# Shaping an antibody interface against a DUF6894 protein

An arginine in a loop of the target, a DUF6894 domain-containing protein from Belnapia, meets both chains of the antibody Fv studied here. It pairs with a glutamate of the heavy chain (HC), while its backbone hydrogen-bonds to the light chain (LC).

Target sequence: MPRFYFHLRDDAGLVRDPEGSELPDLDAARAEALADARSLVAEWLRMGQVVDGRRFEIADEAGQVLAVIPLRDVLKLPEE

Starting design: VH: QVQLQESGAEVMKPGASVKISCKATGYTISGFRMEWVKQRPGHGLEWIGEINAETGEAYYNEKFKGKATFTADTSSNTAYMQLSSLTSEDSAVYYCARYSRPGTYWGQGTTLTVSS VL: DIELTQSPATLSVTPGDSVSLSCRASQSVSKSLHWYQQKSHESPRLLIKYATELMSGIPSRFSGSGSGTDFTLSINSVETEDFGMYFCQQDLRSPVTFGGGTKLEIK

Co-folded model of the target and the binder:
């Protein structure tokens, strides 16, 4: 199975994933990134913190950035 | 075979600007980050920053904000770094580099000399 | 910024000696610490990635150890081709930072 790396990008810089995860395809990697993002955002909300502009950069072994997943994309709010 | 070929050595006067190129062969730069590193004798290596060659998004070491500007041209498979308002402190060898899990690819270096 | 402190600054040895070079990080970089060799007028050459993983084509006399904040590059039985500069690099967190280097020179 291919290996995907989930780097966390914010305005201050990049925190790189040194291990990665073996997943069957990019769709599975996107799903894992969204699951991780939900956990992080849930913790921020519980602590009363701002959901900022952090995002996951999903990369392959060669370092190619295959997808960018903003953490705020997990928020489902009624339209006002 | 991945190779990064930088433009040739430059001799510049203080206050000028210079644009260093980094042409990639053996892969397409779109979707990859290109990193830039400065090396002065006796000062070691300093990471200048990186650019995503597809989106044009650039991220700079705070020390180099306002000094360096990154661009990329996917049609020519070439990344660029512009250095502005040159001073003698900018005299150095500049490398482009591409991160890869099996290893990191480096350009051959561009020597910049700023005569004051 | 994560500061990397290399020691010693200079290491003078006779070929055949075994040496260890130290790199200490100001905060944990986990295993995201890499070792480069640089000879005069050349680009840096990656020797060891992720603290311990020897790159293809690098002689087995080179080895790396450590995790977190304390890292060591070891050269068993230094050869004349090994003289030059050695840098550690962390890339766990931007900005990517390098150690000041250790010069390995002939005694």
């Amino acid at each position: 199975m291919p290996r995907f790396y989930f780097h966390l990008r914010d305005d201050a810089g990049l925190v790189r994933d040194p291990e990665g995860s073996e997943l069957p395809d990019l769709d599975a990697a996107r799903a894992e990134a969204l699951a991780d993002a939900r956990s992080l955002v849930a913790e921020w909300l519980r602590m009363g913190q701002v959901v900022d502009g952090r995002r996951f950069e999903i990369a392959d072994e060669a370092g190619q950035v295959l997808a960018v997943i903003p953490l705020r994309d997990v928020l489902k709010l009624p339209e006002e | 075979q991945v190779q990064l070929q930088e433009s040739g050595a430059e001799v510049m006067k203080p206050g000028a600007s210079v644009k260093i190129s980094c042409k990639a062969t053996g892969y397409t730069i779109s979707g990859f980050r290109m990193e830039w590193v400065k090396q002065r004798p006796g000062h070691g290596l300093e990471w200048i920053g990186e650019i995503n060659a597809e989106t044009g998004e650039a991220y700079y070491n705070e020390k180099f904000k306002g000094k360096a500007t990154f661009t990329a041209d996917t049609s020519s498979n070439t990344a660029y770094m512009q250095l502005s308002s040159l001073t003698s402190e900018d005299s150095a060898v500049y490398y482009c580099a591409r991160y890869s899990r099996p290893g990191t690819y480096w350009g051959q270096g561009t020597t910049l000399t700023v005569s004051s | 910024d994560i500061e990397l402190t290399q020691s010693p600054a200079t290491l003078s040895v006779t070929p055949g000696d075994s040496v260890s070079l130290s790199c200490r990080a100001s905060q944990s970089v986990s295993k995201s610490l890499h070792w480069y060799q640089q000879k005069s007028h050349e680009s840096p050459r990656l020797l060891i990635k992720y603290a311990t993983e020897l790159m293809s084509g690098i002689p087995s006399r080179f080895s790396g150890s450590g995790s977190g904040t304390d890292f060591t590059l070891s050269i068993n039985s230094v050869e004349t081709e090994d003289f030059g500069m050695y840098f550690c690099q962390q890339d766990l967190r931007s900005p990517v930072t390098f150690g000041g280097g250790t010069k390995l020179e002939i005694k």

All structures and binding outcomes here come from computation, and none has been measured. Residues are numbered sequentially along each chain, not by an antibody scheme.

The arginine is target R16, and it shares its partner, HC E50, with target R9. The LC follows the target from G13 to E19, while HC loops cover E61 to V65. Each candidate makes swaps in the working design, the best so far.

## CDR-H3 and the light-chain loops

The first candidate is HC Y99->W, at a CDR-H3 tyrosine that only grazes target A62 and G63. Predicted binding is weaker, and the tyrosine stays. No reliable pose emerges, so the cause is uncertain, but the larger indole may not fit the space available.

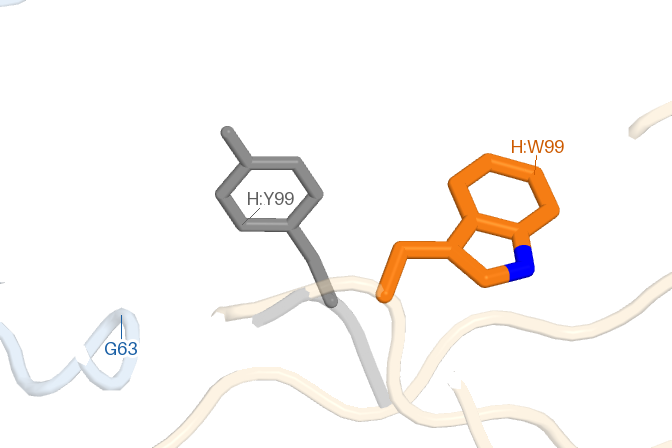
HC Y99->W overlaid on the earlier pose near target G63, with the old side chain gray, the new one orange and the target blue. Dashes in these pictures mark polar contacts in a single prediction; the text follows the consensus of the predictions, so the two can differ.

The next candidate combines HC R101->P with LC S94->R. The HC arginine rests against target Y5 and E61 and hydrogen-bonds to Y5 and the backbones of P18 and E61. The LC serine touches target G13 and hydrogen-bonds to the L14 backbone. The pair is predicted to impair binding severely and is dropped. The complex cannot be modelled with confidence. Proline lacks a backbone NH and arginine far outsizes serine, so either swap could disrupt these bonds.

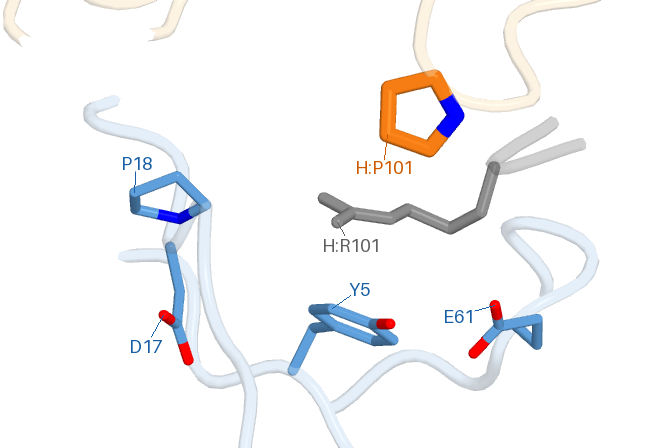
HC R101->P overlaid on the earlier pose, with target Y5, P18 and E61.

LC K31->N replaces a lysine that forms a salt bridge with target E19, and comes with LC S94->K beside target G13 and L14. Together they are computed to be highly unfavorable, and neither is kept. With no trustworthy pose, the lost charge pair and crowding by the new lysine both remain possible causes.

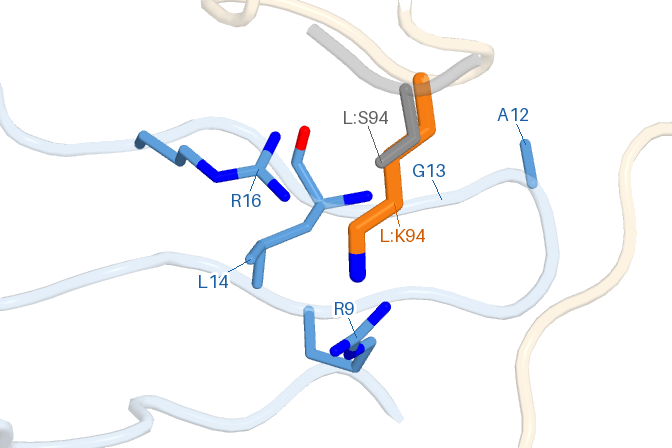
LC S94->K overlaid on the earlier pose, among target G13, L14 and R16.

In CDR-L2, LC Y50->I changes a tyrosine that lies against target P18. The swap is expected to reduce affinity and is set aside. Its pose is uncertain, but aromatic faces pack well on proline rings, and branched isoleucine probably makes a poorer partner.

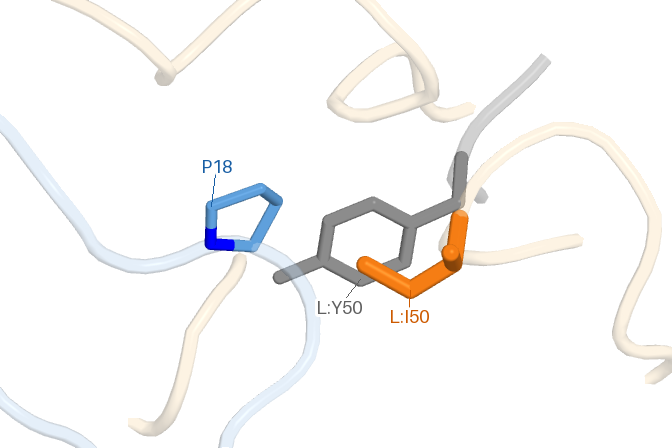
LC Y50->I beside target P18.

HC Y99->R returns to the tyrosine at the fringe of target A62 and G63. Predicted binding is much weaker, leaving the working design unchanged. No dependable contacts can be read, though an added positive charge may be unwelcome near target R16.

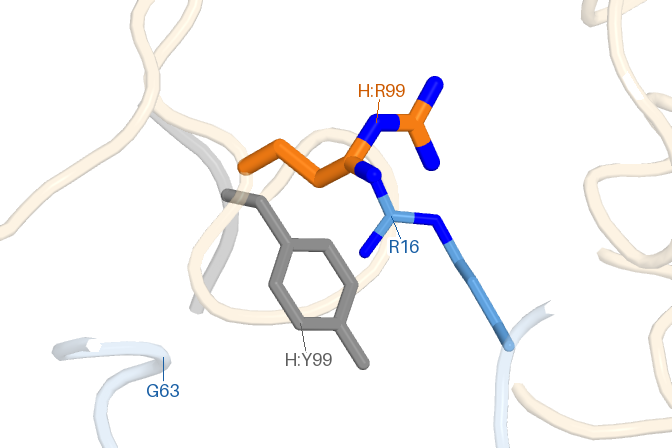
HC Y99->R with target R16 and G63.

## The A62 loop and the L14 strand of the target

HC F32->P alters a CDR-H1 phenylalanine that lies across target A62, G63 and Q64. It is computed to be unfavorable, so phenylalanine remains. Although no clear pose results, proline plausibly gives up a broad packing surface and constrains the neighboring backbone.

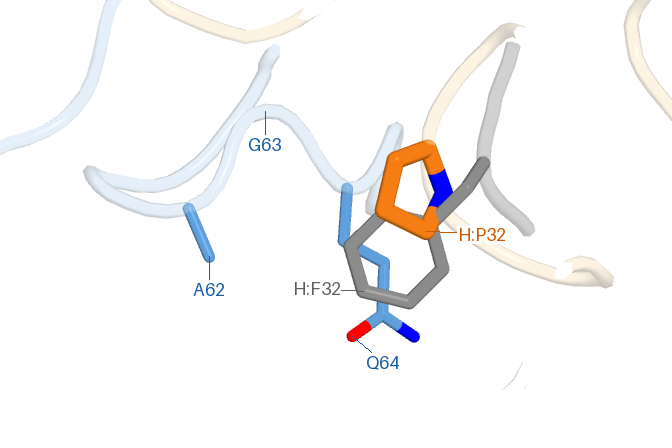
HC F32->P against target A62, G63 and Q64.

LC S94->T adds a methyl group to the serine that touches target G13 and bonds to the L14 backbone. This swap is predicted to improve binding and enters the working design. Threonine preserves the hydrogen bonds and now packs against L14 instead of G13. Elsewhere, HC Y99 settles against target R16, while LC D91 loses its packing there and HC R101 loses its hydrogen bond to target Y5. The likely benefit is extra nonpolar contact from a residue that is still small and still has a hydroxyl.

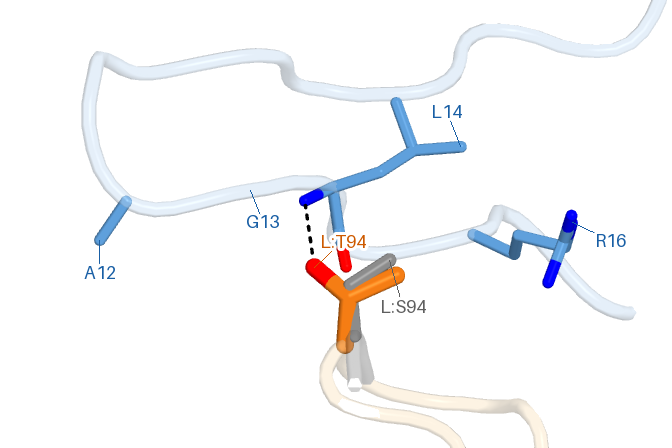
LC S94->T with target G13, L14 and R16.

## Around target Y5, P18 and E61

HC R101->H replaces an arginine that now packs against target Y5 and E61 and pairs backbone to backbone with E61. Predicted binding is weaker, and the candidate is not adopted. Histidine touches Y5, E61 and G63, but bonds to the backbone of target D60 instead. HC Y99 and S100 gain hydrogen bonds to target R16 and A62, respectively. These apparently fail to offset the lost salt bridge from HC E35 to target R16 and the lost packing of HC P102 on target E61.

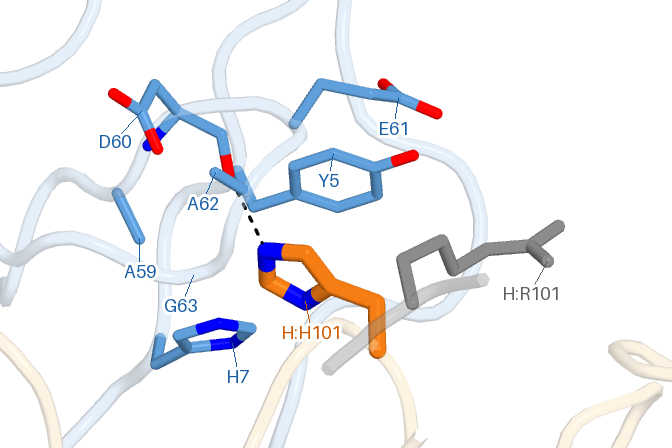
HC R101->H among target Y5, D60, E61 and G63.

LC S32->R lengthens a CDR-L1 residue that just brushes target P18. It is expected to reduce affinity sharply, so serine is retained. No credible pose is found. Arginine may be too bulky here, or may be repelled by target R16.

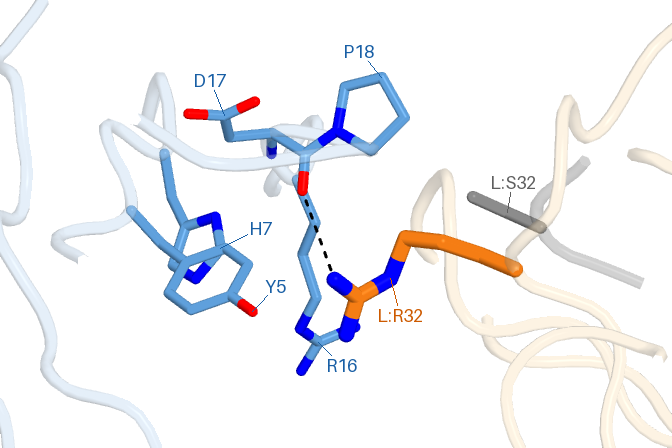
LC S32->R near target R16, D17 and P18.

Another candidate joins HC Y99->H, at the tyrosine now resting on target R16, with LC S32->L at the edge of target P18. The combination is computed to be very unfavorable and is discarded. Its geometry is unresolved and the blame cannot be divided: the smaller ring may lose packing, or leucine may crowd its neighbors.

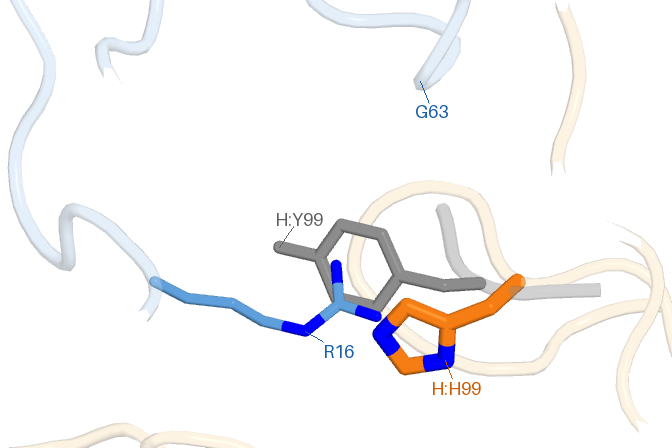
HC Y99->H with target R16 and G63.

HC R101->H is next paired with HC P102->A. The arginine contacts target Y5 and E61, and the proline leans on E61. This pair is expected to enhance affinity, and both swaps are carried forward. Histidine keeps the packing and the E61 backbone bond, and adds hydrogen bonds to target Y5 and the P18 backbone. Alanine packs against E61, both it and HC S100 bond to the E61 backbone, and LC D91 regains its packing on target R16.

Because histidine alone is predicted to impair binding in the same working design, alanine makes the difference in this pairing. Removing proline frees a backbone NH and probably lets the loop settle more closely. Alanine without histidine is untested.

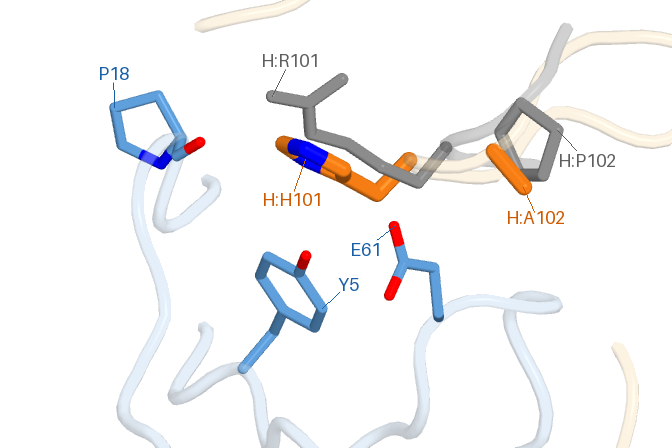
HC R101->H and HC P102->A with target Y5, P18 and E61.

## Backbone contacts and nonpolar patches

HC G31->Y places a ring on a glycine whose backbone hydrogen-bonds to that of target V65. Predicted binding is far weaker, and glycine stays. The candidate has no convincing pose. The position may lack room for tyrosine, or need a backbone shape that glycine adopts more easily.

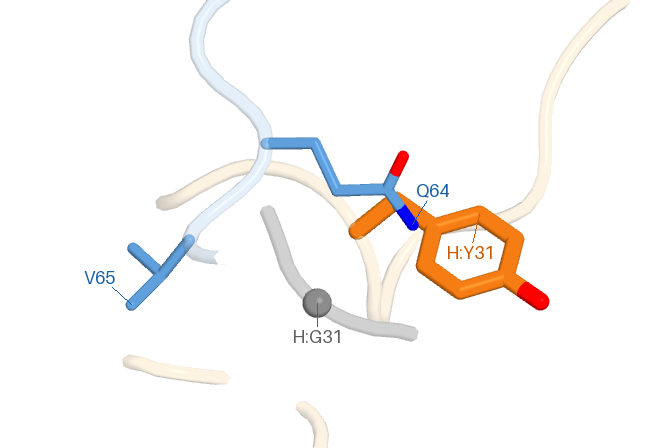
HC G31->Y overlaid on the earlier pose, beside target Q64 and V65.

LC Y50->L and LC R93->F together change residues that pack against target P18 and V15, respectively. They are predicted to impair binding greatly and are not kept. Phenylalanine still meets V15, but leucine hardly reaches P18. HC H101 also loses its bond to the P18 backbone, and HC A102 its bond and packing with target E61. Loss of the tyrosine ring would fit the earlier isoleucine result, though the phenylalanine may contribute.

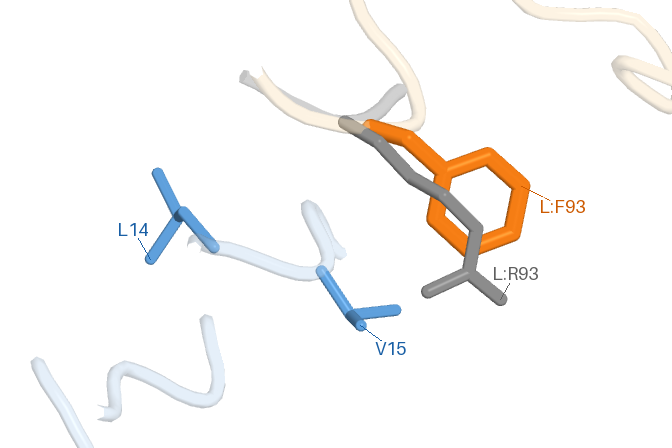
LC R93->F with target L14 and V15.

HC A102->R changes the alanine that packs against target E61 and bonds to its backbone. The swap is computed to be strongly unfavorable, and alanine is retained. No reliable structure shows why. Arginine could in principle pair with the glutamate, but so close a backbone approach probably leaves little room for it.

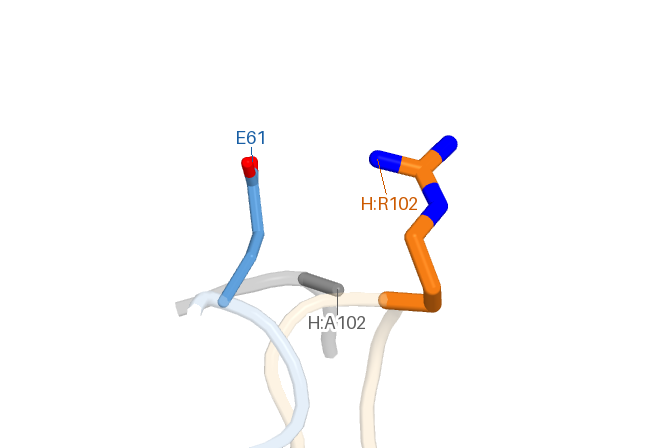
HC A102->R overlaid on the earlier pose at target E61.

## The strands bearing target R9 and E57

HC R33->Y replaces an arginine that forms a salt bridge with target E57 and sits close to target R9 and R16. Predicted binding is much stronger, and tyrosine joins the working design. It hydrogen-bonds to target R9 and E57 and packs against both, as well as V65. The gain probably combines relief of charge repulsion with new packing, while a polar link to E57 survives.

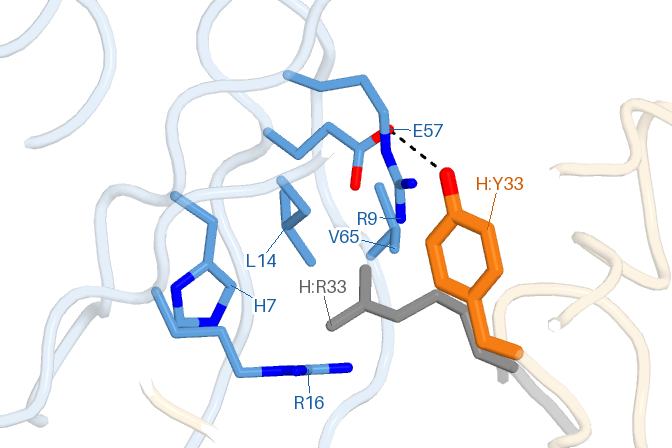
HC R33->Y among target R9, R16, E57 and V65.

HC Y33->K then exchanges that tyrosine, with its contacts to target R9, E57 and V65, for lysine. This is expected to reduce affinity greatly, so tyrosine remains. The pose is uncertain, but lysine removes the ring and restores positive charge near the target arginines, consistent with the same explanation.

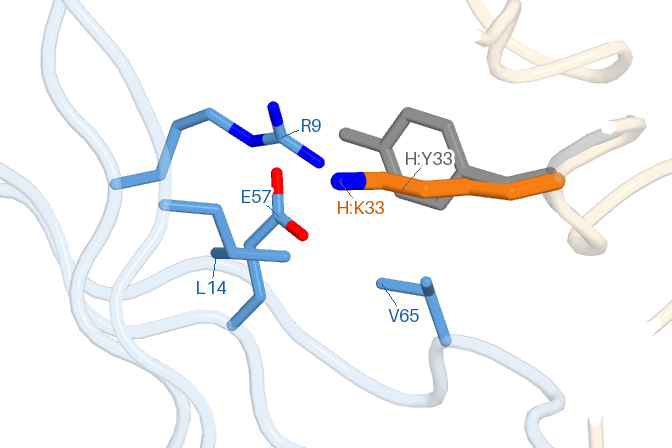
HC Y33->K overlaid on the earlier pose, with target R9, E57 and V65.

## The whole interface

The best design carries HC R33->Y, HC R101->H, HC P102->A and LC S94->T. Its interface is modelled with confidence, and its predicted binding is much stronger than that of the starting design.

Final design: VH: QVQLQESGAEVMKPGASVKISCKATGYTISGFYMEWVKQRPGHGLEWIGEINAETGEAYYNEKFKGKATFTADTSSNTAYMQLSSLTSEDSAVYYCARYSHAGTYWGQGTTLTVSS VL: DIELTQSPATLSVTPGDSVSLSCRASQSVSKSLHWYQQKSHESPRLLIKYATELMSGIPSRFSGSGSGTDFTLSINSVETEDFGMYFCQQDLRTPVTFGGGTKLEIK

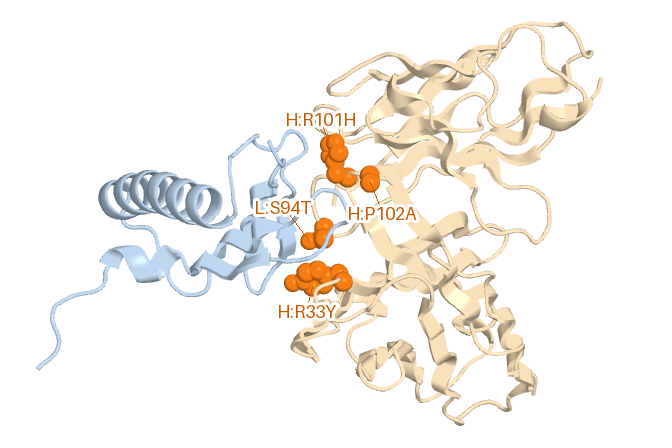
The final complex, with the target pale blue, the binder pale orange and side chains that differ from the start as orange spheres.

Around target R9 and R16, the predictions favor acidic and neutral aromatic partners. HC E35 and E50 supply salt bridges, HC Y33 and Y59 pack against target R9, and tyrosine is preferred at HC 99. Along the target loop from E61 to V65, they favor glycine at HC 31, an aromatic ring at HC 32, and histidine at HC 101 coupled with alanine at HC 102. On the LC, they favor tyrosine at 50 against target P18, and a small hydroxyl-bearing residue at 94, preferably threonine, against target L14.

The predictions argue against positive charge at HC 33 or 99, against arginine at LC 32, and against giving up the rings at HC 32 and LC 50. They also discourage bulky side chains where the backbones meet, at HC 31, HC 102 and probably LC 94, although the large residues there are tested only alongside other swaps.